The starting design is a nanobody directed at desulfoferrodoxin from an uncultured Megasphaera species. The target sequence may represent just one domain.

Target: MEPLQPNTVDASKEKHVPVVKRENGKLIVEVGSVAHPMTAEHHIEWIAIVGEDYTQRVSLKPGDEPKVIVCDMGEAKVYAYCNLHGLWMA

Starting design: QVQLQESGGGLVQAGGSLRLSCAASGRIDIILREGWYRQAPGKERELVATIGFAGPTKYADSVRGRFTIARDNAKNTVYLQMNSLNPEDTAVYYCNARVLNFEEFGTLNYWGQGTQVTVSS

Folding the sequences together gives this model.
């Protein structure tokens, strides 16, 4: 399996690049600035929050909001994976 | 599998400099942290320097100000610049990388085979 490369597919950035906000000790991630479709055929499969000592992936299903809220554990990179358009990062 | 290969070790006079390289190959999605460790004869392995994926560095007190860790992401290589070397720096130097793989979503630590650094007085 070849490594995934984020932000390499020619598709709408406003619907794929995660938007990250920090409020009240929470990390709020939405995909993207324009909500991504969440149909069976075209959806965000997961959002991942990756820090040096903390990693978490939240699986999403068709019909879910393309959004997660998790505890803010400090500096992290945030990724989203689209079933059609691959890996994207903030 | 990830493989780490150190190079740049050798014999050097006290006060001299060496630059170690650690090239990473294999399947790598994200490198979370890279570092250099060393082990002198009769001693336990000790941390020398680390660099996190966001850029922050950490150094052992014994090398602070003399050693610099840096990453070249284009070459998938981390370097350790060692200046003002003294005989107490003599050791086998090991490269370490903590890696995340998206498919399994798990982390693993990889180690190189080590490169000998010998500092003569």
């Amino acid at each position: 399996m070849e490594p995934l490369q984020p932000n390499t597919v020619d598709a709408s950035k406003e619907k794929h690049v995660p938007v990250v906000k920090r409020e009240n000790g929470k990390l709020i991630v939405e995909v993207g600035s324009v909500a991504h479709p969440m149909t069976a055929e075209h959806h965000i499969e997961w959002i991942a929050i990756v820090g040096e000592d903390y990693t978490q992936r939240v699986s999403l299903k068709p019909g879910d909001e393309p959004k997660v809220i998790v505890c803010d554990m400090g500096e992290a990179k945030v990724y989203a994976y689209c079933n059609l358009h691959g890996l994207w990062m903030a | 599998q990830v493989q780490l290969q150190e190079s740049g070790g050798g014999l050097v006079q006290a006060g001299g400099s060496l630059r170690l390289s650690c090239a990473a190959s294999g399947r790598i999605d994200i490198i979370l942290r890279e570092g250099w460790y060393r082990q002198a004869p009769g001693k336990e392995r000790e941390l020398v320097a680390t660099i996190g994926f966001a850029g922050p560095t950490k150094y052992a007190d014994s090398v602070r100000g003399r050693f610099t860790i840096a990453r070249d992401n284009a070459k998938n290589t981390v370097y350790l610049q060692m200046n003002s070397l003294n005989p107490e720096d003599t050791a086998v130097y090991y490269c370490n990388a903590r890696v995340l793989n998206f498919e399994e979503f798990g982390t693993l630590n990889y180690w190189g085979q080590g490169t000998q650094v010998t500092v003569s007085s």

Residues are numbered sequentially along each chain, not by an antibody scheme. All structures and outcomes here are computed, and none is measured in an assay.

In CDR1, binder Arg27 and Asp29 hydrogen-bond to the backbone of the target's N-terminal loop, while Arg33 forms salt bridges with target Glu52 and Asp53. Phe53 in CDR2 rests on target Val50, Gly51 and Lys77. From CDR3, Leu100, Phe102 and Phe105 cover a largely hydrophobic strand surface that includes target Trp46, Ala48, Val50 and Tyr79.

Every substitution is in the binder. Each variant is made from, and compared with, the parent sequence, meaning the best design so far.

## Positions 29 and 30

Binder Asp29 hydrogen-bonds to the backbone of target Leu4, and Ile30 lies against target Val50 and Tyr79. What do Asp29→Gly and Ile30→Arg do?

The modelled interaction gets weaker, and the parent stays. The variant has no reliable pose, so its contacts are unknown. Glycine cannot supply the side-chain hydrogen bond, which may contribute.

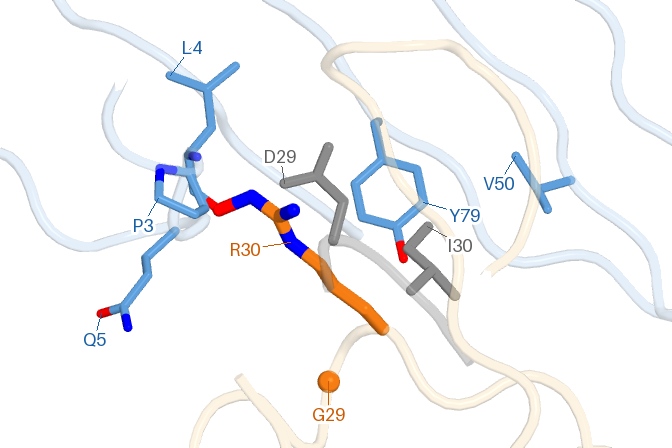
Ile30→Arg and Asp29→Gly near target Leu4, Val50 and Tyr79, with old side chains gray, new ones orange and target residues blue. These views use one predicted model apiece and draw its polar contacts as dashes; only those that persist from model to model count as bonds in the text.

## Positions 29, 52, 98 and 100

Binder Asp29 and Arg98 bond to the backbones of target Leu4 and Glu52, respectively. Binder Gly52 grazes that glutamate, and Leu100 touches target Val50. How does a variant with Asp29→Asn, Gly52→Asn, Arg98→Gln and Leu100→Tyr fare?

Predicted affinity is lower, so it is dropped. With no dependable pose the cause is uncertain, though removing a positive charge beside an acidic target loop is one candidate.

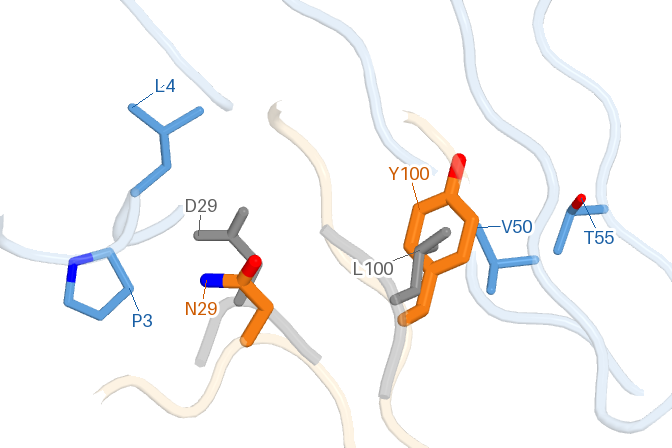
Leu100→Tyr and Asp29→Asn beside target Pro3, Leu4, Val50 and Thr55.

## Positions 52 and 98

What about Gly52→Arg and Arg98→Pro, which replace the binder's faint contact with target Glu52 and its hydrogen bond to that residue's backbone?

The variant is far less likely to bind, by the model, and the parent stands. Its placement is unresolved. Proline cannot donate the hydrogen bond and may distort the base of CDR3, while arginine may not fit in a glycine's space.

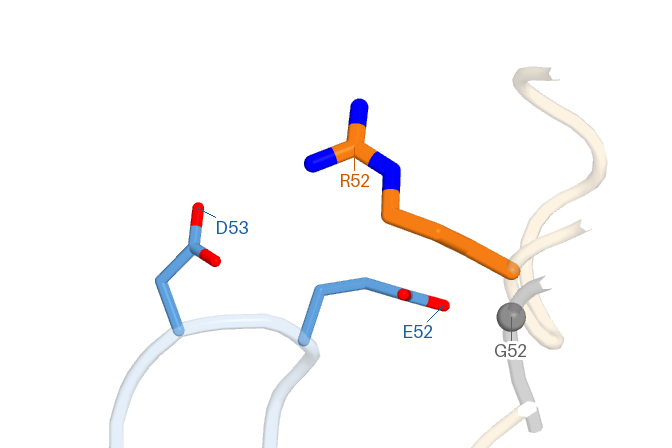
Gly52→Arg with target Glu52 and Asp53.

## Positions 28, 33, 53 and 56

Binder Arg33 pairs with target Glu52 and Asp53, and Phe53 covers target Val50, Gly51 and Lys77. Binder Ile28 and Pro56 only brush target Pro3 and Glu52, respectively. What follows from Ile28→Leu, Arg33→Ser, Phe53→Asn and Pro56→Glu?

The predicted effect is strongly negative, and none is kept. No trustworthy pose emerges. Losing Arg33 while adding a glutamate plausibly makes the binder a poor partner for the acidic loop.

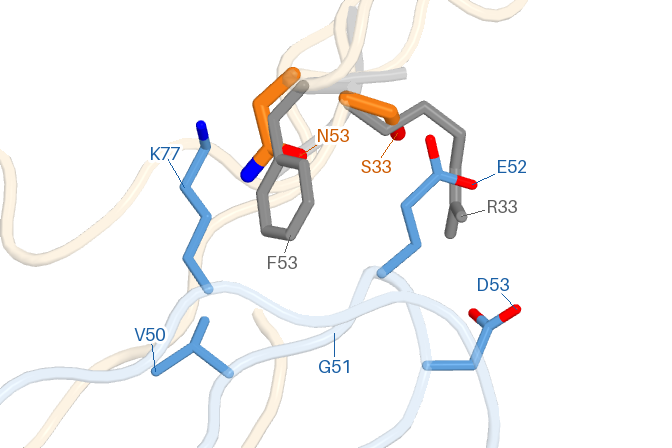
Phe53→Asn and Arg33→Ser, laid onto the parent's pose, near target Val50, Glu52, Asp53 and Lys77.

## Positions 30, 54, 56 and 107

Binder Ile30 touches target Val50 and Tyr79, Ala54 touches target Glu75, and Pro56 skims target Glu52. Binder Thr107 has no lasting contact. What happens with Ile30→Leu, Ala54→Gly, Pro56→Arg and Thr107→Phe?

The modelled interaction gets stronger, making this the new parent. Arg56 forms salt bridges with target Glu52 and Glu75, and Phe107 lies along target Asp53, Tyr54 and Thr55. Leu30 meets target Lys77 and Tyr79, while Gly54 loses contact. The added charge pairing and aromatic packing probably help, though their shares cannot be separated.

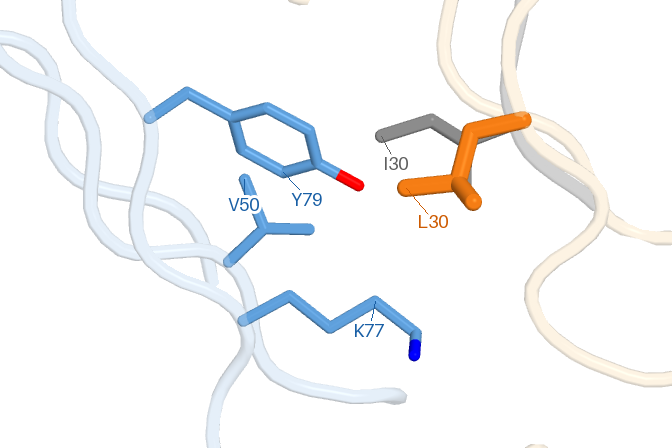
Ile30→Leu beside target Val50, Lys77 and Tyr79.

## Positions 100 and 103

Binder Leu100 sits on target Val50, and Glu103 on target Met1. How do Leu100→Phe and Glu103→Arg change things?

Predicted affinity is higher, and both are carried forward. Phe100 spans target Val50 and Thr55. Arg103 keeps the Met1 contact and adds a hydrogen bond to the backbone of target Glu2. The ring may cover the strands more fully, and a positive charge may better suit the neighborhood of Glu2.

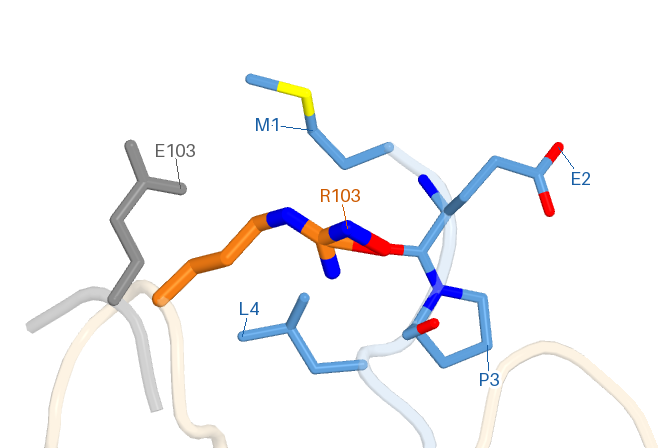
Glu103→Arg with target Met1, Glu2, Pro3 and Leu4.

## Positions 32, 53, 100 and 103

Binder Leu32 touches target Glu52, and Phe53 touches target Gly51, Glu52, Glu75 and Lys77. Phe100 and Arg103 sit as just described. What comes of Leu32→Phe, Phe53→Ser, Phe100→Tyr and Arg103→Leu?

Predicted affinity is about the same, so the parent is retained. Ser53 and Leu103 disengage, but Phe32 reaches target Val50 and Lys77, and Tyr100 keeps its packing while hydrogen-bonding to target Thr55. Gains and losses may cancel.

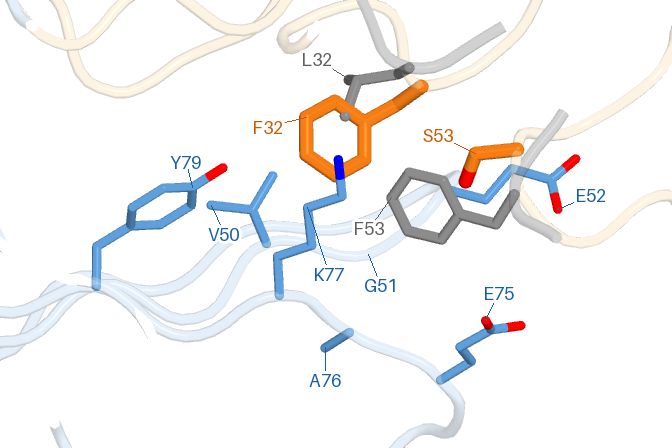
Phe53→Ser and Leu32→Phe near target Val50, Glu52, Glu75 and Lys77.

## Positions 28 and 29

The backbone of binder Ile28 bonds to target Gln5, while Asp29 touches target Pro3 and bonds to the Leu4 backbone. What is the effect of Ile28→Met and Asp29→Tyr?

This variant is less likely to bind, by the model, and is set aside. Met28 preserves the backbone bond. Tyr29 still touches Pro3 but loses the bond to Leu4, suggesting that a short hydrogen-bond acceptor suits this spot better than a bulky ring.

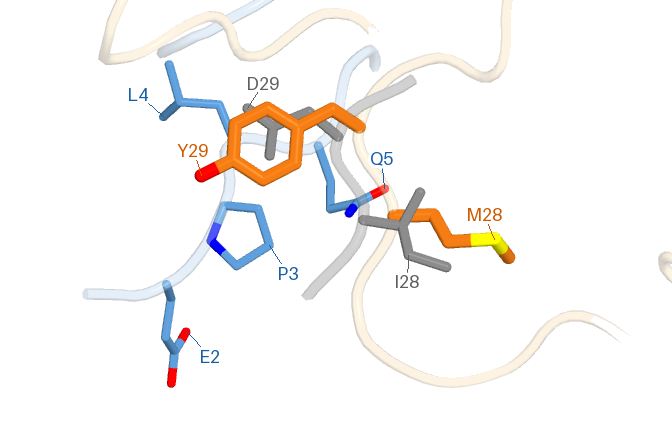
Asp29→Tyr and Ile28→Met along target Glu2, Pro3, Leu4 and Gln5.

## Positions 30 and 104

Binder Leu30 rests against target Lys77 and Tyr79, whereas Glu104 has no stable contact. Where do Leu30→Lys and Glu104→Thr lead?

The predicted effect is positive, and the variant becomes the parent. Lys30 forms a salt bridge with target Glu2, and binder Arg27 and Asp29 shift toward target Gln5 and Pro6. Thr104 stays out of contact. The salt bridge is a likely contributor, though shedding a negative charge could also help.

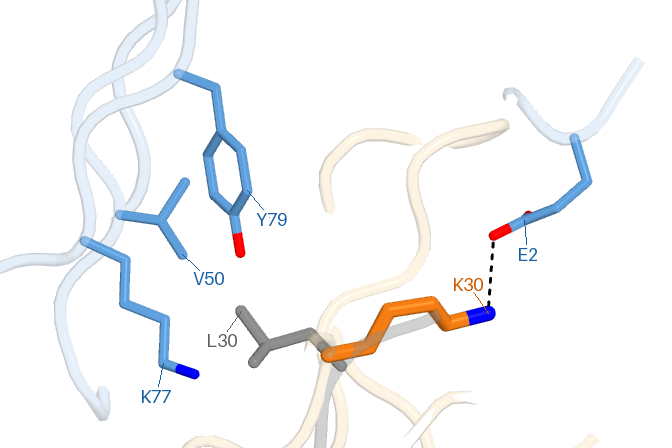
Leu30→Lys with target Glu2, Val50, Lys77 and Tyr79.

## Positions 30, 53, 104 and 109

Binder Lys30 pairs with target Glu2, and Phe53 lies against target Glu52, Glu75, Ala76 and Lys77. Binder Thr104 and Asn109 make no regular contact. What do Lys30→Leu, Phe53→Leu, Thr104→Ile and Asn109→Asp bring?

The modelled interaction gets weaker, leaving the parent in place. Leu30 returns to target Lys77 and Tyr79, giving up the salt bridge. Leu53 keeps the old contacts and adds target Gly51 and a backbone bond to Glu52, while Ile104 and Asp109 remain unengaged. The lost charge pair is the most visible explanation.

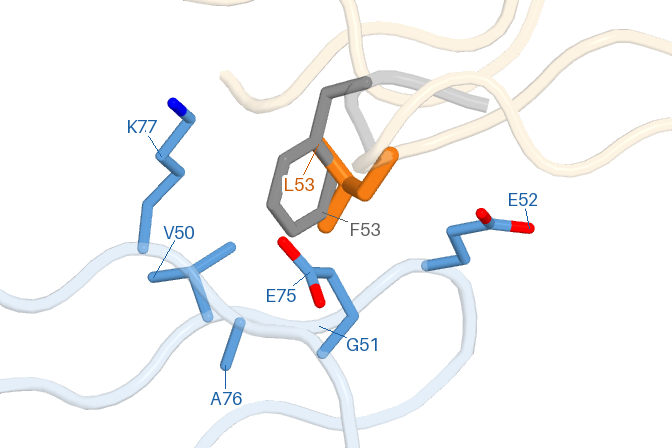
Phe53→Leu among target Gly51, Glu52, Glu75, Ala76 and Lys77.

## Positions 32 and 107

Binder Leu32 now contacts target Val50 and Lys77, and Phe107 stretches from target Glu52 to Thr55. How do Leu32→Ile and Phe107→Ile perform?

Predicted affinity is much lower, and neither is kept. Ile32 makes only glancing contact, and Ile107 makes none consistently. Isoleucine probably lacks the reach and flat face with which phenylalanine covers this loop.

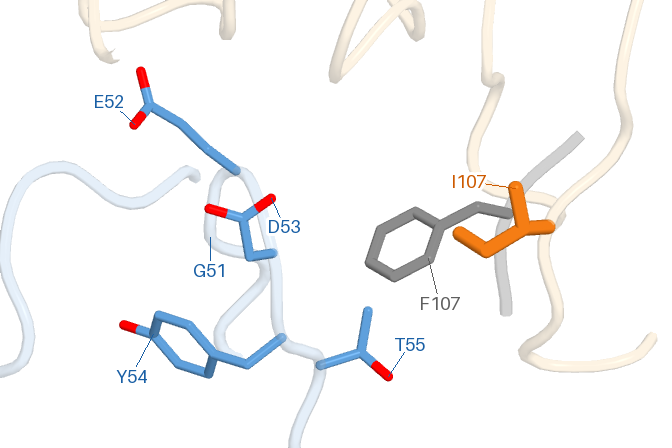
Phe107→Ile beside target Glu52, Asp53, Tyr54 and Thr55.

## Positions 27, 33, 56 and 107

Binder Arg27 forms a salt bridge with target Glu2, Arg33 with target Glu52 and Asp53, and Arg56 with Glu52. Binder Phe107 covers the same acidic loop. What results from Arg27→Gln, Arg33→Asp, Arg56→Lys and Phe107→Asn?

By the model, the variant is far less likely to bind, and the parent remains. Gln27 retains only contact with target Gln5, Asp33 and Asn107 disengage, and Lys56 pairs with target Asp53. Binder Lys30 also loses its salt bridge. Charge complementarity and packing appear to suffer together.

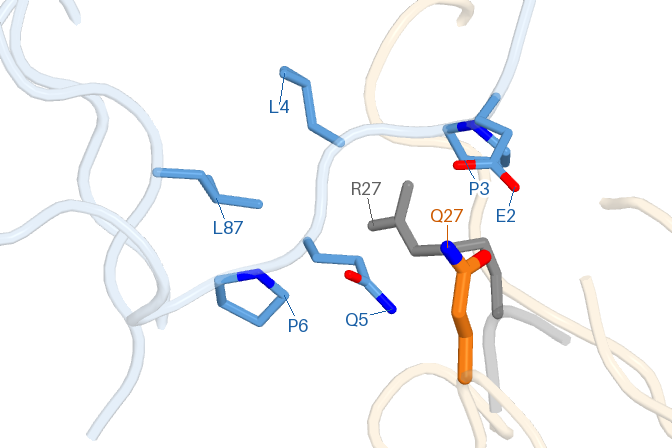
Arg27→Gln near target Glu2, Pro3, Gln5 and Pro6.

## Positions 32, 53, 102 and 107

Binder Leu32 and Phe53 flank target Lys77, Phe102 touches target Glu2, Pro3, Trp46, Tyr79 and Leu87, and Phe107 covers target Glu52 through Thr55. What do Leu32→Phe, Phe53→Leu, Phe102→Trp and Phe107→His do?

The modelled interaction gets much weaker, and the variant is discarded. Phe32 broadens its contacts, but Leu53 leaves Lys77 and Trp102 loses Glu2 and Pro3. His107 bonds to the target backbone at Gly51 and Glu52 yet abandons Tyr54 and Thr55. The new hydrogen bonds apparently cannot make up for the lost packing.

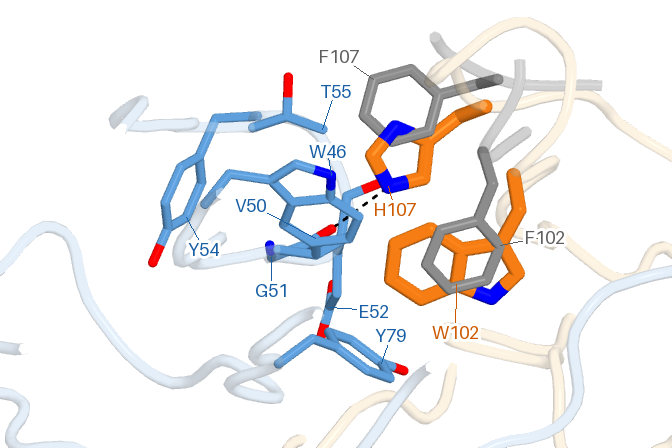
Phe107→His and Phe102→Trp with target Trp46, Glu52, Tyr54, Thr55 and Tyr79.

## Positions 32 and 53

Binder Leu32 touches target Val50 and Lys77, and Phe53 touches target Glu52, Glu75, Ala76 and Lys77. What happens with Leu32→Val and Phe53→Leu?

The variant is more likely to bind, by the model, and takes over as parent. Val32 contacts target Glu52 and Lys77. Leu53 adds target Gly51 and a backbone bond to Glu52, and binder Phe107 now reaches target Val50. The smaller pair may let the loops settle closer. Leu53 also appeared in variants with lower predicted affinity, so its company seems to matter.

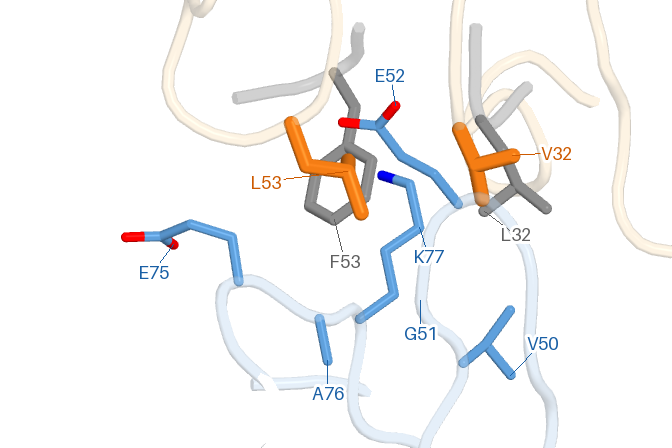
Phe53→Leu and Leu32→Val near target Val50, Gly51, Glu52 and Lys77.

## Positions 26 and 100

Binder Gly26 just brushes target Gln5, while Phe100 covers target Val50, Thr55 and Tyr79. What is the outcome of Gly26→Thr and Phe100→Leu?

The predicted effect is strongly negative, so the parent is unchanged. Leu100 loses Thr55, Thr26 makes no steady contact, and binder Arg27 loses its hold on target Glu2, Pro3 and Gln5. Reduced strand coverage could be responsible, as could a CDR1 reshaped by losing its glycine.

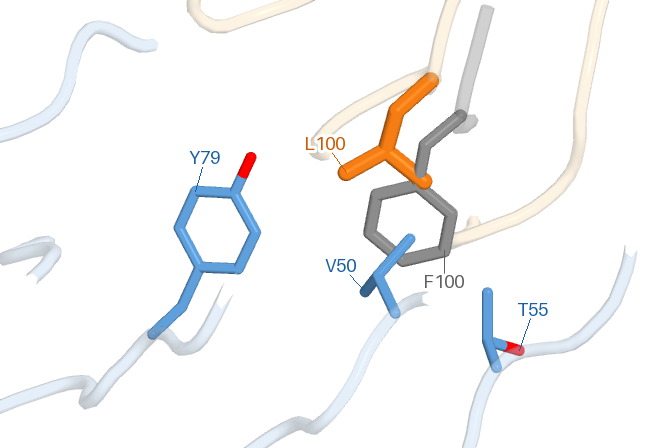
Phe100→Leu with target Val50, Thr55 and Tyr79.

## Positions 52 and 98

Binder Gly52 lightly touches target Glu52. Binder Arg98 bonds to that glutamate's backbone and pairs with target Asp53. What follows from Gly52→Lys and Arg98→Asn?

Predicted affinity is far lower, and the parent stays. No pose is reliable. Asparagine cannot replace the salt bridge, and lysine may crowd the site. These positions have only changed together, so either could be the sensitive one.

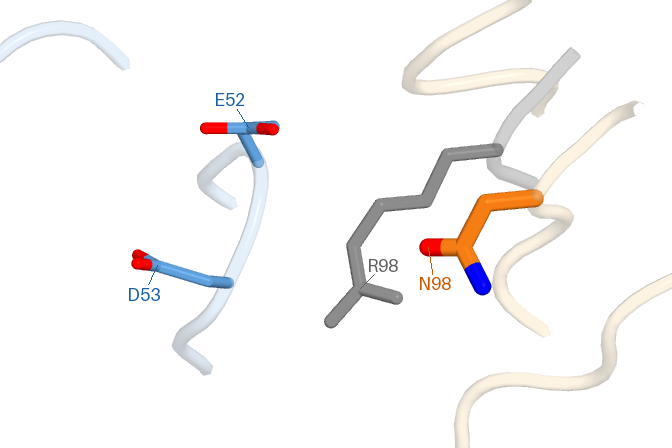
Arg98→Asn beside target Glu52 and Asp53.

## The resulting design

The best design overall is the variant that introduced Leu32→Val and Phe53→Leu. It also carries Ile30→Lys, Ala54→Gly, Pro56→Arg, Leu100→Phe, Glu103→Arg, Glu104→Thr and Thr107→Phe relative to the start. Its predicted affinity is far higher than the starting design's, with moderate confidence in the modelled interface.

Final design: QVQLQESGGGLVQAGGSLRLSCAASGRIDKIVREGWYRQAPGKERELVATIGLGGRTKYADSVRGRFTIARDNAKNTVYLQMNSLNPEDTAVYYCNARVFNFRTFGFLNYWGQGTQVTVSS

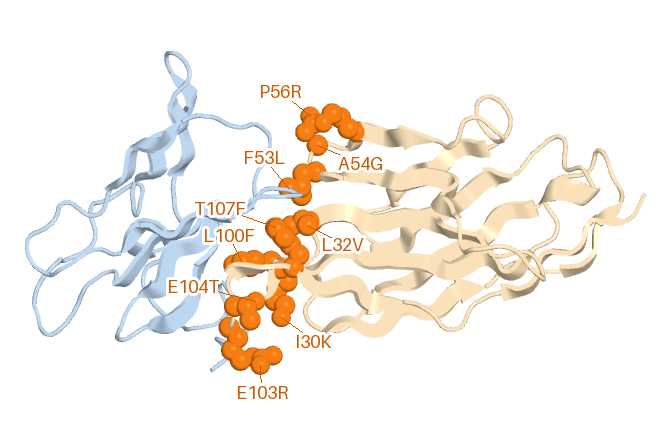
The whole final complex, with the target pale blue, the binder pale orange and side chains that differ from the start as orange spheres.

## What the target wants

No substitution was tested alone, so these preferences are inferred from combinations.

The predictions favor positive side chains facing the target's acidic residues: binder Arg33 and Arg98 at Glu52 and Asp53, and binder Arg27 and Lys30 at Glu2. Binder Arg56 and Arg103 arrived with predicted gains, but are not among the final interface's main contacts.

They also favor aromatic rings in CDR3. Binder Phe100 covers target Val50, Thr55 and Tyr79; Phe102 covers target Trp46, Tyr79 and Leu87; Phe105 meets target Ala48 and Arg57; and Phe107 lies along target Glu52 through Thr55. Beside target Glu52 and Lys77, the smaller binder pair Val32 and Leu53 is preferred.

The predictions argue against removing the arginines that face the acidic loop, adding negative charge near it, or replacing binder Phe107 with a smaller or polar residue. Binder Asp29, Gly26 and Gly52 are also best left alone, since every variant that changes them has lower predicted affinity.